The target was a DUF6968 domain-containing protein from Leptospira: MKNTYRLGTIIAEREILFQVGKKKSEIHIKIGKPKLHPDPVIRWYCPLQIIGIGSEKAHGAFGSDSIRAIEMAFQMAGLLLVRDIQKLYNLNWLKPEHLYFPPPNNLEELSKNEIHLQKKKKKKKKKLKIKKT

The starting binder was a nanobody, numbered sequentially along its chain: QVQLQESGGGLVEAGGSLRLSCLGSGLTSTIILTGWFRQAPGKEREFVASIYSGDGSTNYADSVKGRFTISRDNAKNTVYLQMSSLKPEDTAVYYCAGFTKSYEVVWGQGTQVTVSS

Predicted starting complex, target first:
Amino acid sequence: MKNTYRLGTIIAEREILFQVGKKKSEIHIKIGKPKLHPDPVIRWYCPLQIIGIGSEKAHGAFGSDSIRAIEMAFQMAGLLLVRDIQKLYNLNWLKPEHLYFPPPNNLEELSKNEIHLQKKKKKKKKKLKIKKT
Amino acid sequence: QVQLQESGGGLVEAGGSLRLSCLGSGLTSTIILTGWFRQAPGKEREFVASIYSGDGSTNYADSVKGRFTISRDNAKNTVYLQMSSLKPEDTAVYYCAGFTKSYEVVWGQGTQVTVSS
């Protein structure tokens, strides 16, 4: 089964050396060119990947057009990075803007990205409790 | 090259108040976020409060909301934690932390706060 969230052409990237005492994470954030999603309900996605922390899996941020997909990719990158830093360093004080990523402006829309991706990975019947905005 | 020094810890009775200070020295202009953490014996270090140098916005752990206030005096390079309505459960070593523009976390050495019943 092919991975539908290949990075392809990189359009933006950042390298971060995150450091707490002697502990370091060399983190590389990559944003790929937005593409039409094969699912017509989704329309567009912007692939992203974070290397050096967390799962290192590629993700797809969804949008109604390519500009919105890019915007969602920057917001998703910041959220994923903060969550992975919190897990690794037990530092729950950081927000995306402290790492120079835009803060999320629509948690319901970002939640649909995560829920939709998890539904495609799990084919089992499932009731989901979805957070309301 | 950023150094942080806590002060103001001590013994206080339940219901009392205490003010902690976090004095910065060195390249303090590189700090974008200052916070307080605490560690009770046998527990993990936990977040208490933070203040952002950009817009001065603050954030608090639920356990201290309404009782603790973080503030900054830029002229003195000092961040304060005003603690009120103290409880025995607030007993811990309190640490000041700074997060810099270069993605570095710097810790102070800690100050003991003991709240007696």
């Amino acid at each position: 089964m092919k991975n539908t969230y290949r990075l392809g052409t990189i359009i933006a990237e950042r390298e971060i050396l995150f450091q707490v005492g002697k502990k370091k994470s060399e983190i590389h954030i990559k944003i790929g060119k937005p593409k039409l999603h094969p699912d017509p309900v989704i329309r567009w996605y912007c692939p992203l990947q974070i290397i050096g922390i967390g799962s290192e899996k590629a993700h797809g941020a969804f949008g109604s057009d390519s500009i919105r997909a890019i915007e969602m990719a920057f917001q998703m990158a910041g959220l994923l990075l903060v969550r992975d830093i919190q897990k690794l360093y037990n530092l729950n004080w950081l927000k995306p803007e402290h790492l120079y990523f835009p803060p999320p402006n629509n948690l319901e829309e970002l939640s649909k990205n995560e829920i939709h991706l998890q539904k495609k990975k799990k084919k089992k019947k499932k009731k989901l409790k979805i957070k309301k905005t | 090259q950023v150094q942080l020094q806590e002060s103001g810890g001590g013994l206080v009775e339940a219901g009392g108040s205490l003010r902690l200070s976090c004095l910065g020295s060195g390249l303090t202009s590189t700090i974008i976020l200052t916070g307080w953490f605490r560690q009770a014996p046998g527990k993990e270090r936990e977040f208490v409060a933070s203040i952002y140098s950009g817009d001065g916005s603050t954030n608090y752990a639920d356990s201290v909301k309404g009782r603790f206030t973080i503030s900054r005096d830029n002229a003195k390079n000092t961040v304060y934690l005003q603690m009120s309505s103290l409880k025995p459960e607030d007993t811990a070593v309190y640490y000041c932390a700074g997060f810099t523009k270069s993605y570095e976390v710097v810790w102070g050495q800690g100050t003991q706060v003991t709240v007696s019943s």

Every structure and outcome here was predicted by computation, and none was measured in an assay.

The first trial made the binder mutations L33V and Y103N, and brought a large predicted loss. In CDR1, L33 had rested on target W93 and H98. In CDR3, Y103 had covered target I16, F18, L99 and Y100, a patch that a small, polar asparagine would probably fill poorly. The variant could not be placed reliably, and either mutation could have been responsible.

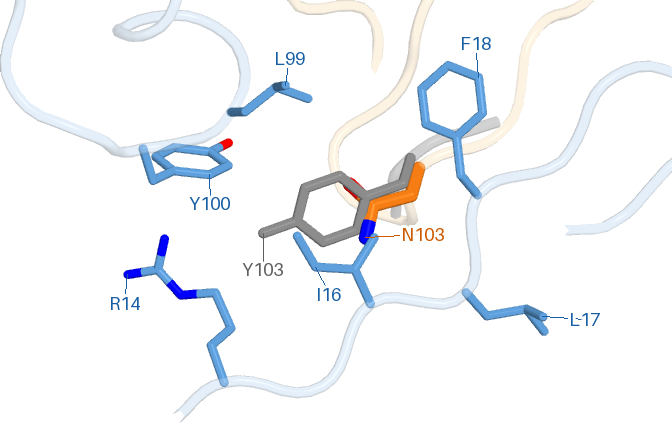
Y103N is shown near target I16, F18, L99 and Y100, with the old side chain gray, the new one orange and target residues blue. Only one of the repeated predictions is pictured each time, with dashes for its possible hydrogen bonds; a bond that most other predictions lack is treated as absent in the text.

The second trial, L33I with A97W, was computed to be strongly unfavorable. Binder L33 and CDR3's A97 had both touched target W93. A tryptophan may have been too bulky for the alanine's space, although no dependable complex emerged to show this.

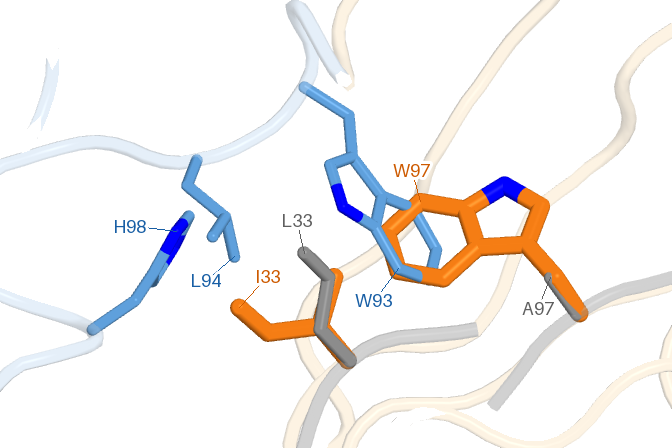
L33I and A97W appear beside target W93, L94 and H98.

Pairing I32L with N59E gave a predicted gain, and this design became the incumbent, the best so far. In CDR1, I32 had leaned on target H98, whereas leucine only grazed H98 and Y100. In CDR2, N59 had lacked a steady partner, but glutamate formed a salt bridge with target K95. That charge pair was a plausible explanation, though neither mutation was tested alone.

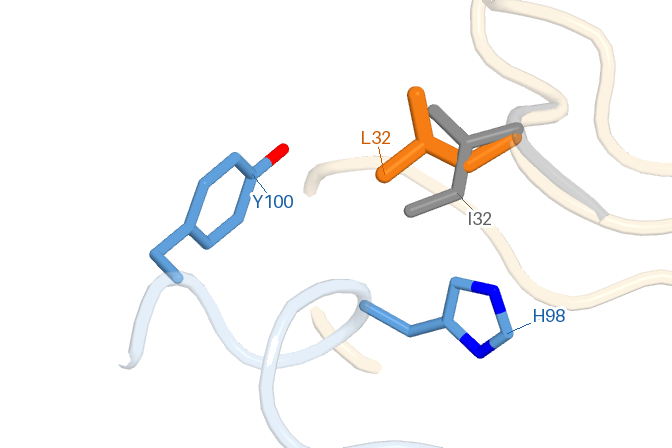
I32L is drawn with target H98 and Y100.

F99Y came next, was computed to be favorable, and joined the incumbent. This CDR3 ring kept its contacts with target F18, W93, L94 and H98, lost the one with L99, and gained a hydrogen bond to the H98 backbone. Tyrosine's hydroxyl apparently added a polar anchor while preserving most of the aromatic packing.

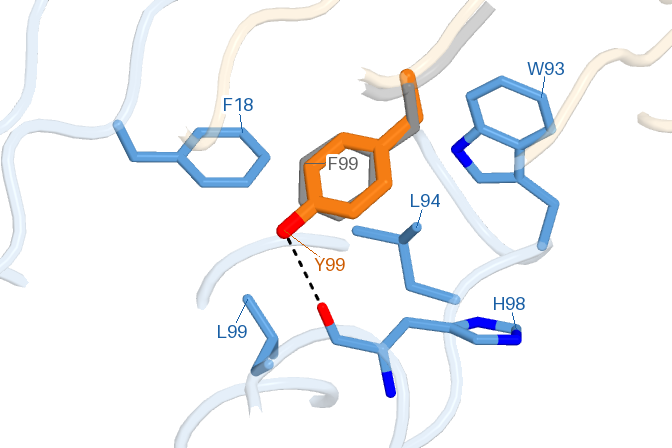
F99Y sits among target F18, W93, L94, H98 and L99.

The fifth trial, K101V in CDR3, produced a large predicted loss. The lysine had only brushed target Y100, yet the valine variant had no convincing placement. The contacts did not explain this; perhaps the branched side chain altered the loop's shape.

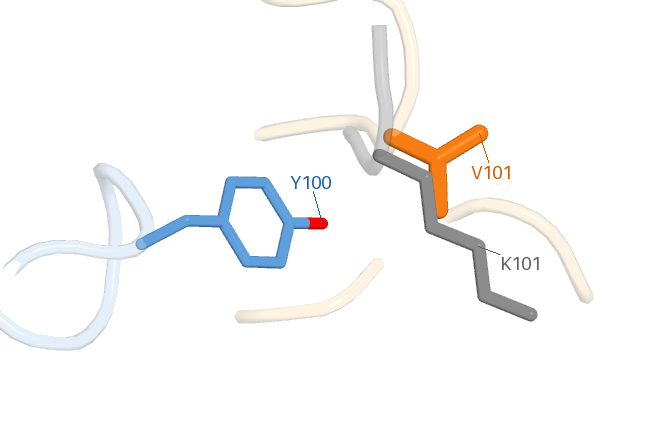
K101V is shown next to target Y100.

Combining G35F with Y52F was computed to be highly unfavorable. Binder G35 had lain at the edge of target W93, and CDR2's Y52 had met target H98. The new arrangement was uncertain, but a ring in place of glycine could have crowded W93, and the missing tyrosine hydroxyl might also have mattered.

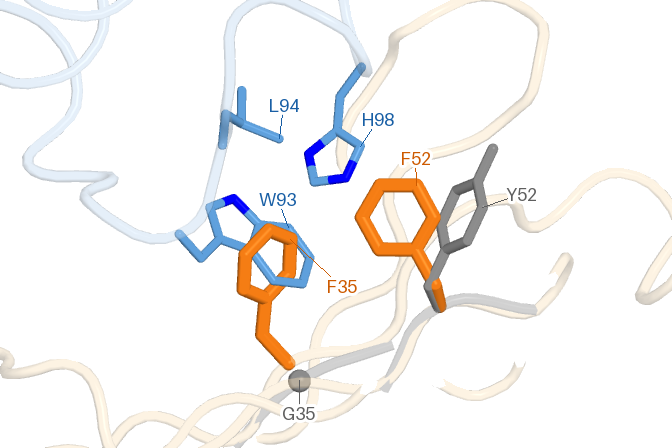
G35F and Y52F appear with target W93, L94 and H98.

The seventh trial introduced E59N and Y103F, for a steep predicted loss. One mutation removed the charge that paired with target K95, and the other took the hydroxyl from the ring lying against target I16, F18, L99 and Y100. With no trustworthy structure or single mutants, their effects could not be separated.

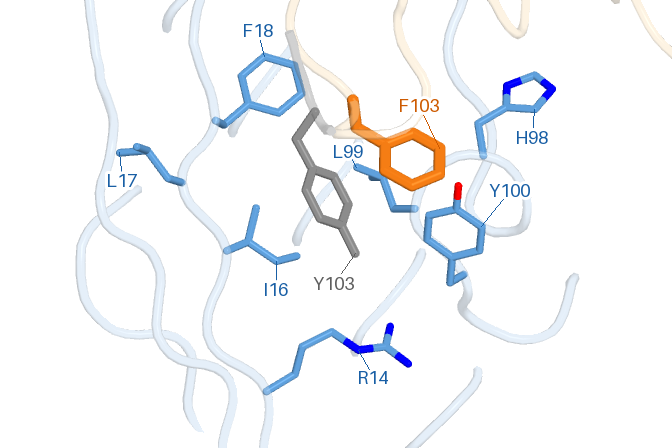
Y103F is drawn near target I16, F18, L99 and Y100.

V105F, made alone in CDR3, was computed to be strongly unfavorable. The valine had nestled against target F18, V20 and L91 while its backbone hydrogen-bonded to that of Q19. The variant found no reliable position, suggesting that the larger ring did not fit as the incumbent was then seated.

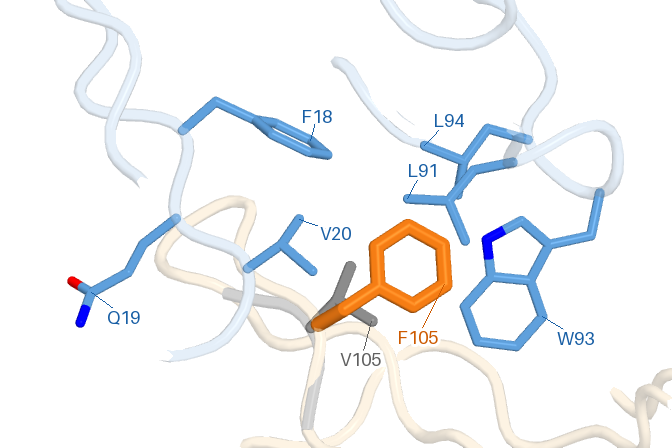
V105F is shown with target F18, Q19, V20 and L91.

L33V together with Y99L led to a large predicted loss. Binder V33 still reached target W93 and H98. Leucine at binder position 99 kept target F18, W93 and H98, but gave up L94 and the hydrogen bond to the H98 backbone. Losing the ring and hydroxyl was a likely cost, although the shorter side chain at 33 may have contributed.

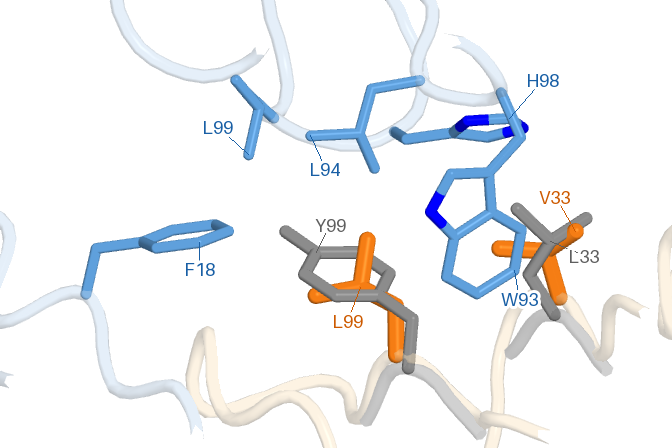
Y99L and L33V appear among target F18, W93, L94, H98 and L99.

The tenth trial combined L32R with V105F and yielded a predicted gain, so both entered the incumbent. Arginine lay against target Y100, which leucine had only skimmed. F105 kept target F18 but lost valine's contacts with V20 and L91 and the backbone bond to Q19.

The whole binder shifted. Its T30 gained a backbone hydrogen bond with target Y100, its framework E44 formed a salt bridge with target K23, and its F37 traded target W93 for V20. The links from binder R45 to target N90 and from binder E59 to target K95 disappeared. Since V105F alone had been unfavorable in the same background, L32R made the difference, perhaps by supporting a position with room for the ring. Whether arginine would have helped alone was not tested.

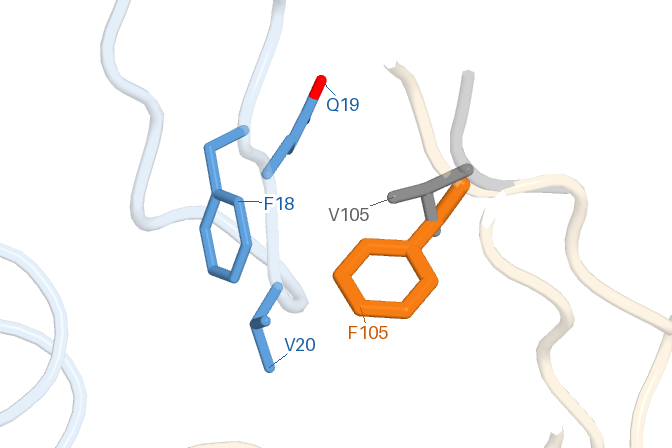
V105F is drawn beside target F18, Q19 and V20.

L33I with Y103V was computed to be far less favorable than this incumbent. Binder L33 had still touched target W93 and H98. After the shift, binder Y103 had lain against target R14, I16 and Y100, hydrogen-bonding to R14 and pairing backbones with L17. Valine probably lacked the reach for that role, though the variant's own contacts could not be assigned.

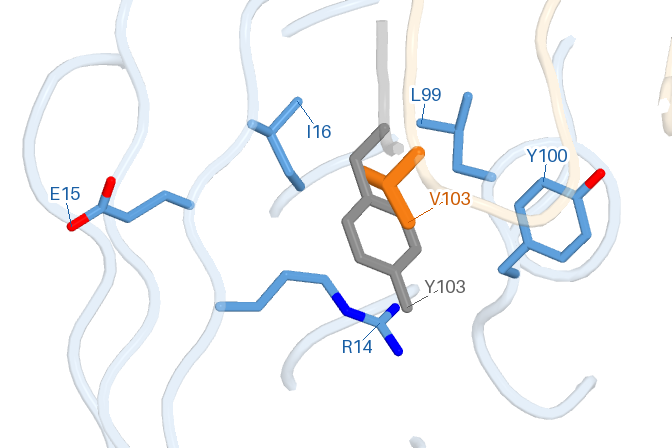
Y103V is shown near target R14, I16 and Y100.

The twelfth trial, R32V and Y99F, gave a heavy predicted loss. Binder R32 had contacted target Y100, and binder Y99 had contacted target F18, L99 and Y100. The variant docked differently, with V32 on target L79 and P104, and F99 on target L107 and L110. Changing two partners of Y100 at once may have undermined the earlier site.

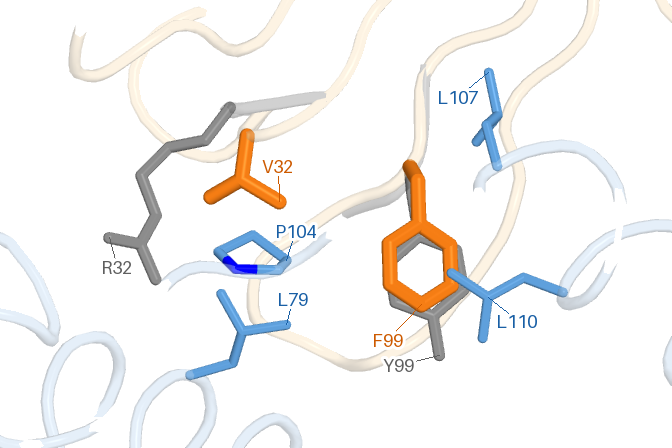
Y99F and R32V appear with target L79, P104, L107 and L110.

Next came R32G with Y103S, computed to be very unfavorable. Both original side chains had pressed against target Y100, and glycine and serine offered little surface to replace them. That may be why no clear binding arrangement emerged.

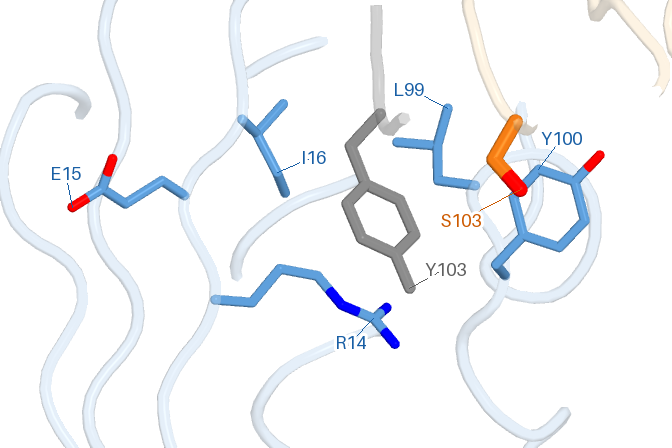
Y103S is drawn near target R14, I16 and Y100.

For R32K with Y103L, the result was a large predicted loss. Lysine kept the charge but lacked arginine's flat end group, which suits a ring such as target Y100. Leucine stayed hydrophobic but had no hydroxyl to offer target R14. The complex was too uncertain to confirm either explanation.

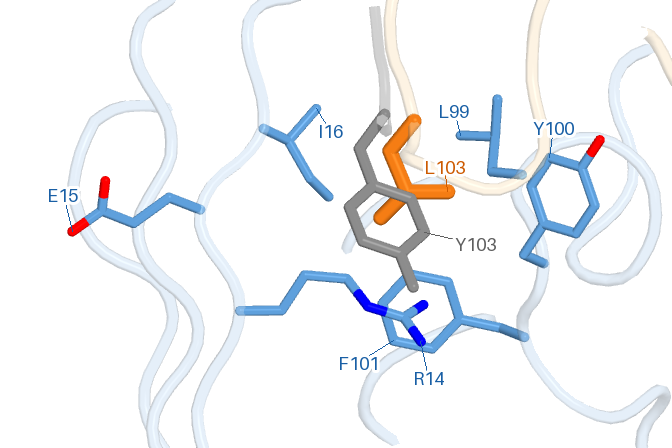
Y103L is shown with target R14, I16, Y100 and F101.

The fifteenth trial, S50F in CDR2, was computed to be strongly unfavorable. Serine and phenylalanine both touched target W93, so the contacts alone gave no reason. Crowding was a possibility.

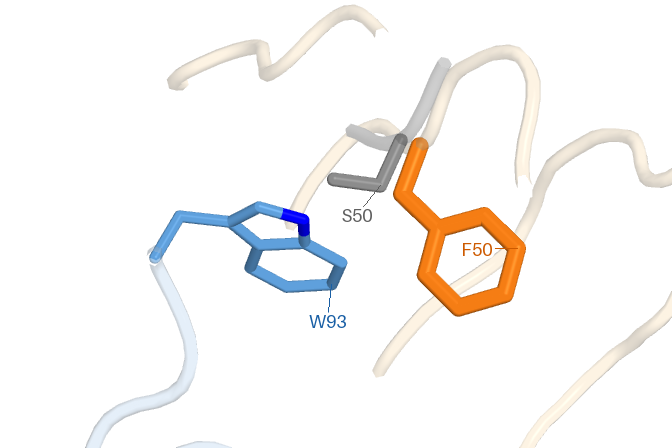
S50F appears beside target W93.

The best design was therefore the incumbent from the tenth trial. It carried I32R, N59E, F99Y and V105F, for a large predicted gain over the start.

Its sequence was: QVQLQESGGGLVEAGGSLRLSCLGSGLTSTIRLTGWFRQAPGKEREFVASIYSGDGSTEYADSVKGRFTISRDNAKNTVYLQMSSLKPEDTAVYYCAGYTKSYEFVWGQGTQVTVSS

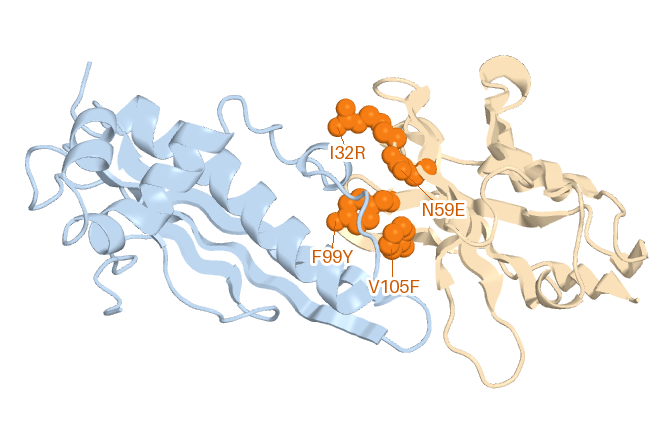
The final complex is shown with the target pale blue, the binder pale orange and the side chains changed from the start as orange spheres.

The predictions favored an aromatic CDR3 against this target: binder Y99 on target F18, L99 and Y100, binder Y103 on target R14, I16 and Y100, and binder F105 on target F18. Tyrosine outdid phenylalanine at 99, while the ring at 105 was favorable only alongside R32, which joined T30 and K101 around target Y100. Binder L33, F47, S50 and E59 met target W93, and the framework added hydrophobic contacts with target V20 and an acidic partner, E44, for target K23.

The predictions disfavored valine at binder position 101 and added bulk near target W93, at binder position 50 and possibly 35 and 97. Every variant that replaced L33 or Y103 also showed a large predicted loss. Each carried a second mutation, but keeping that leucine and that tyrosine remained the best-supported choice.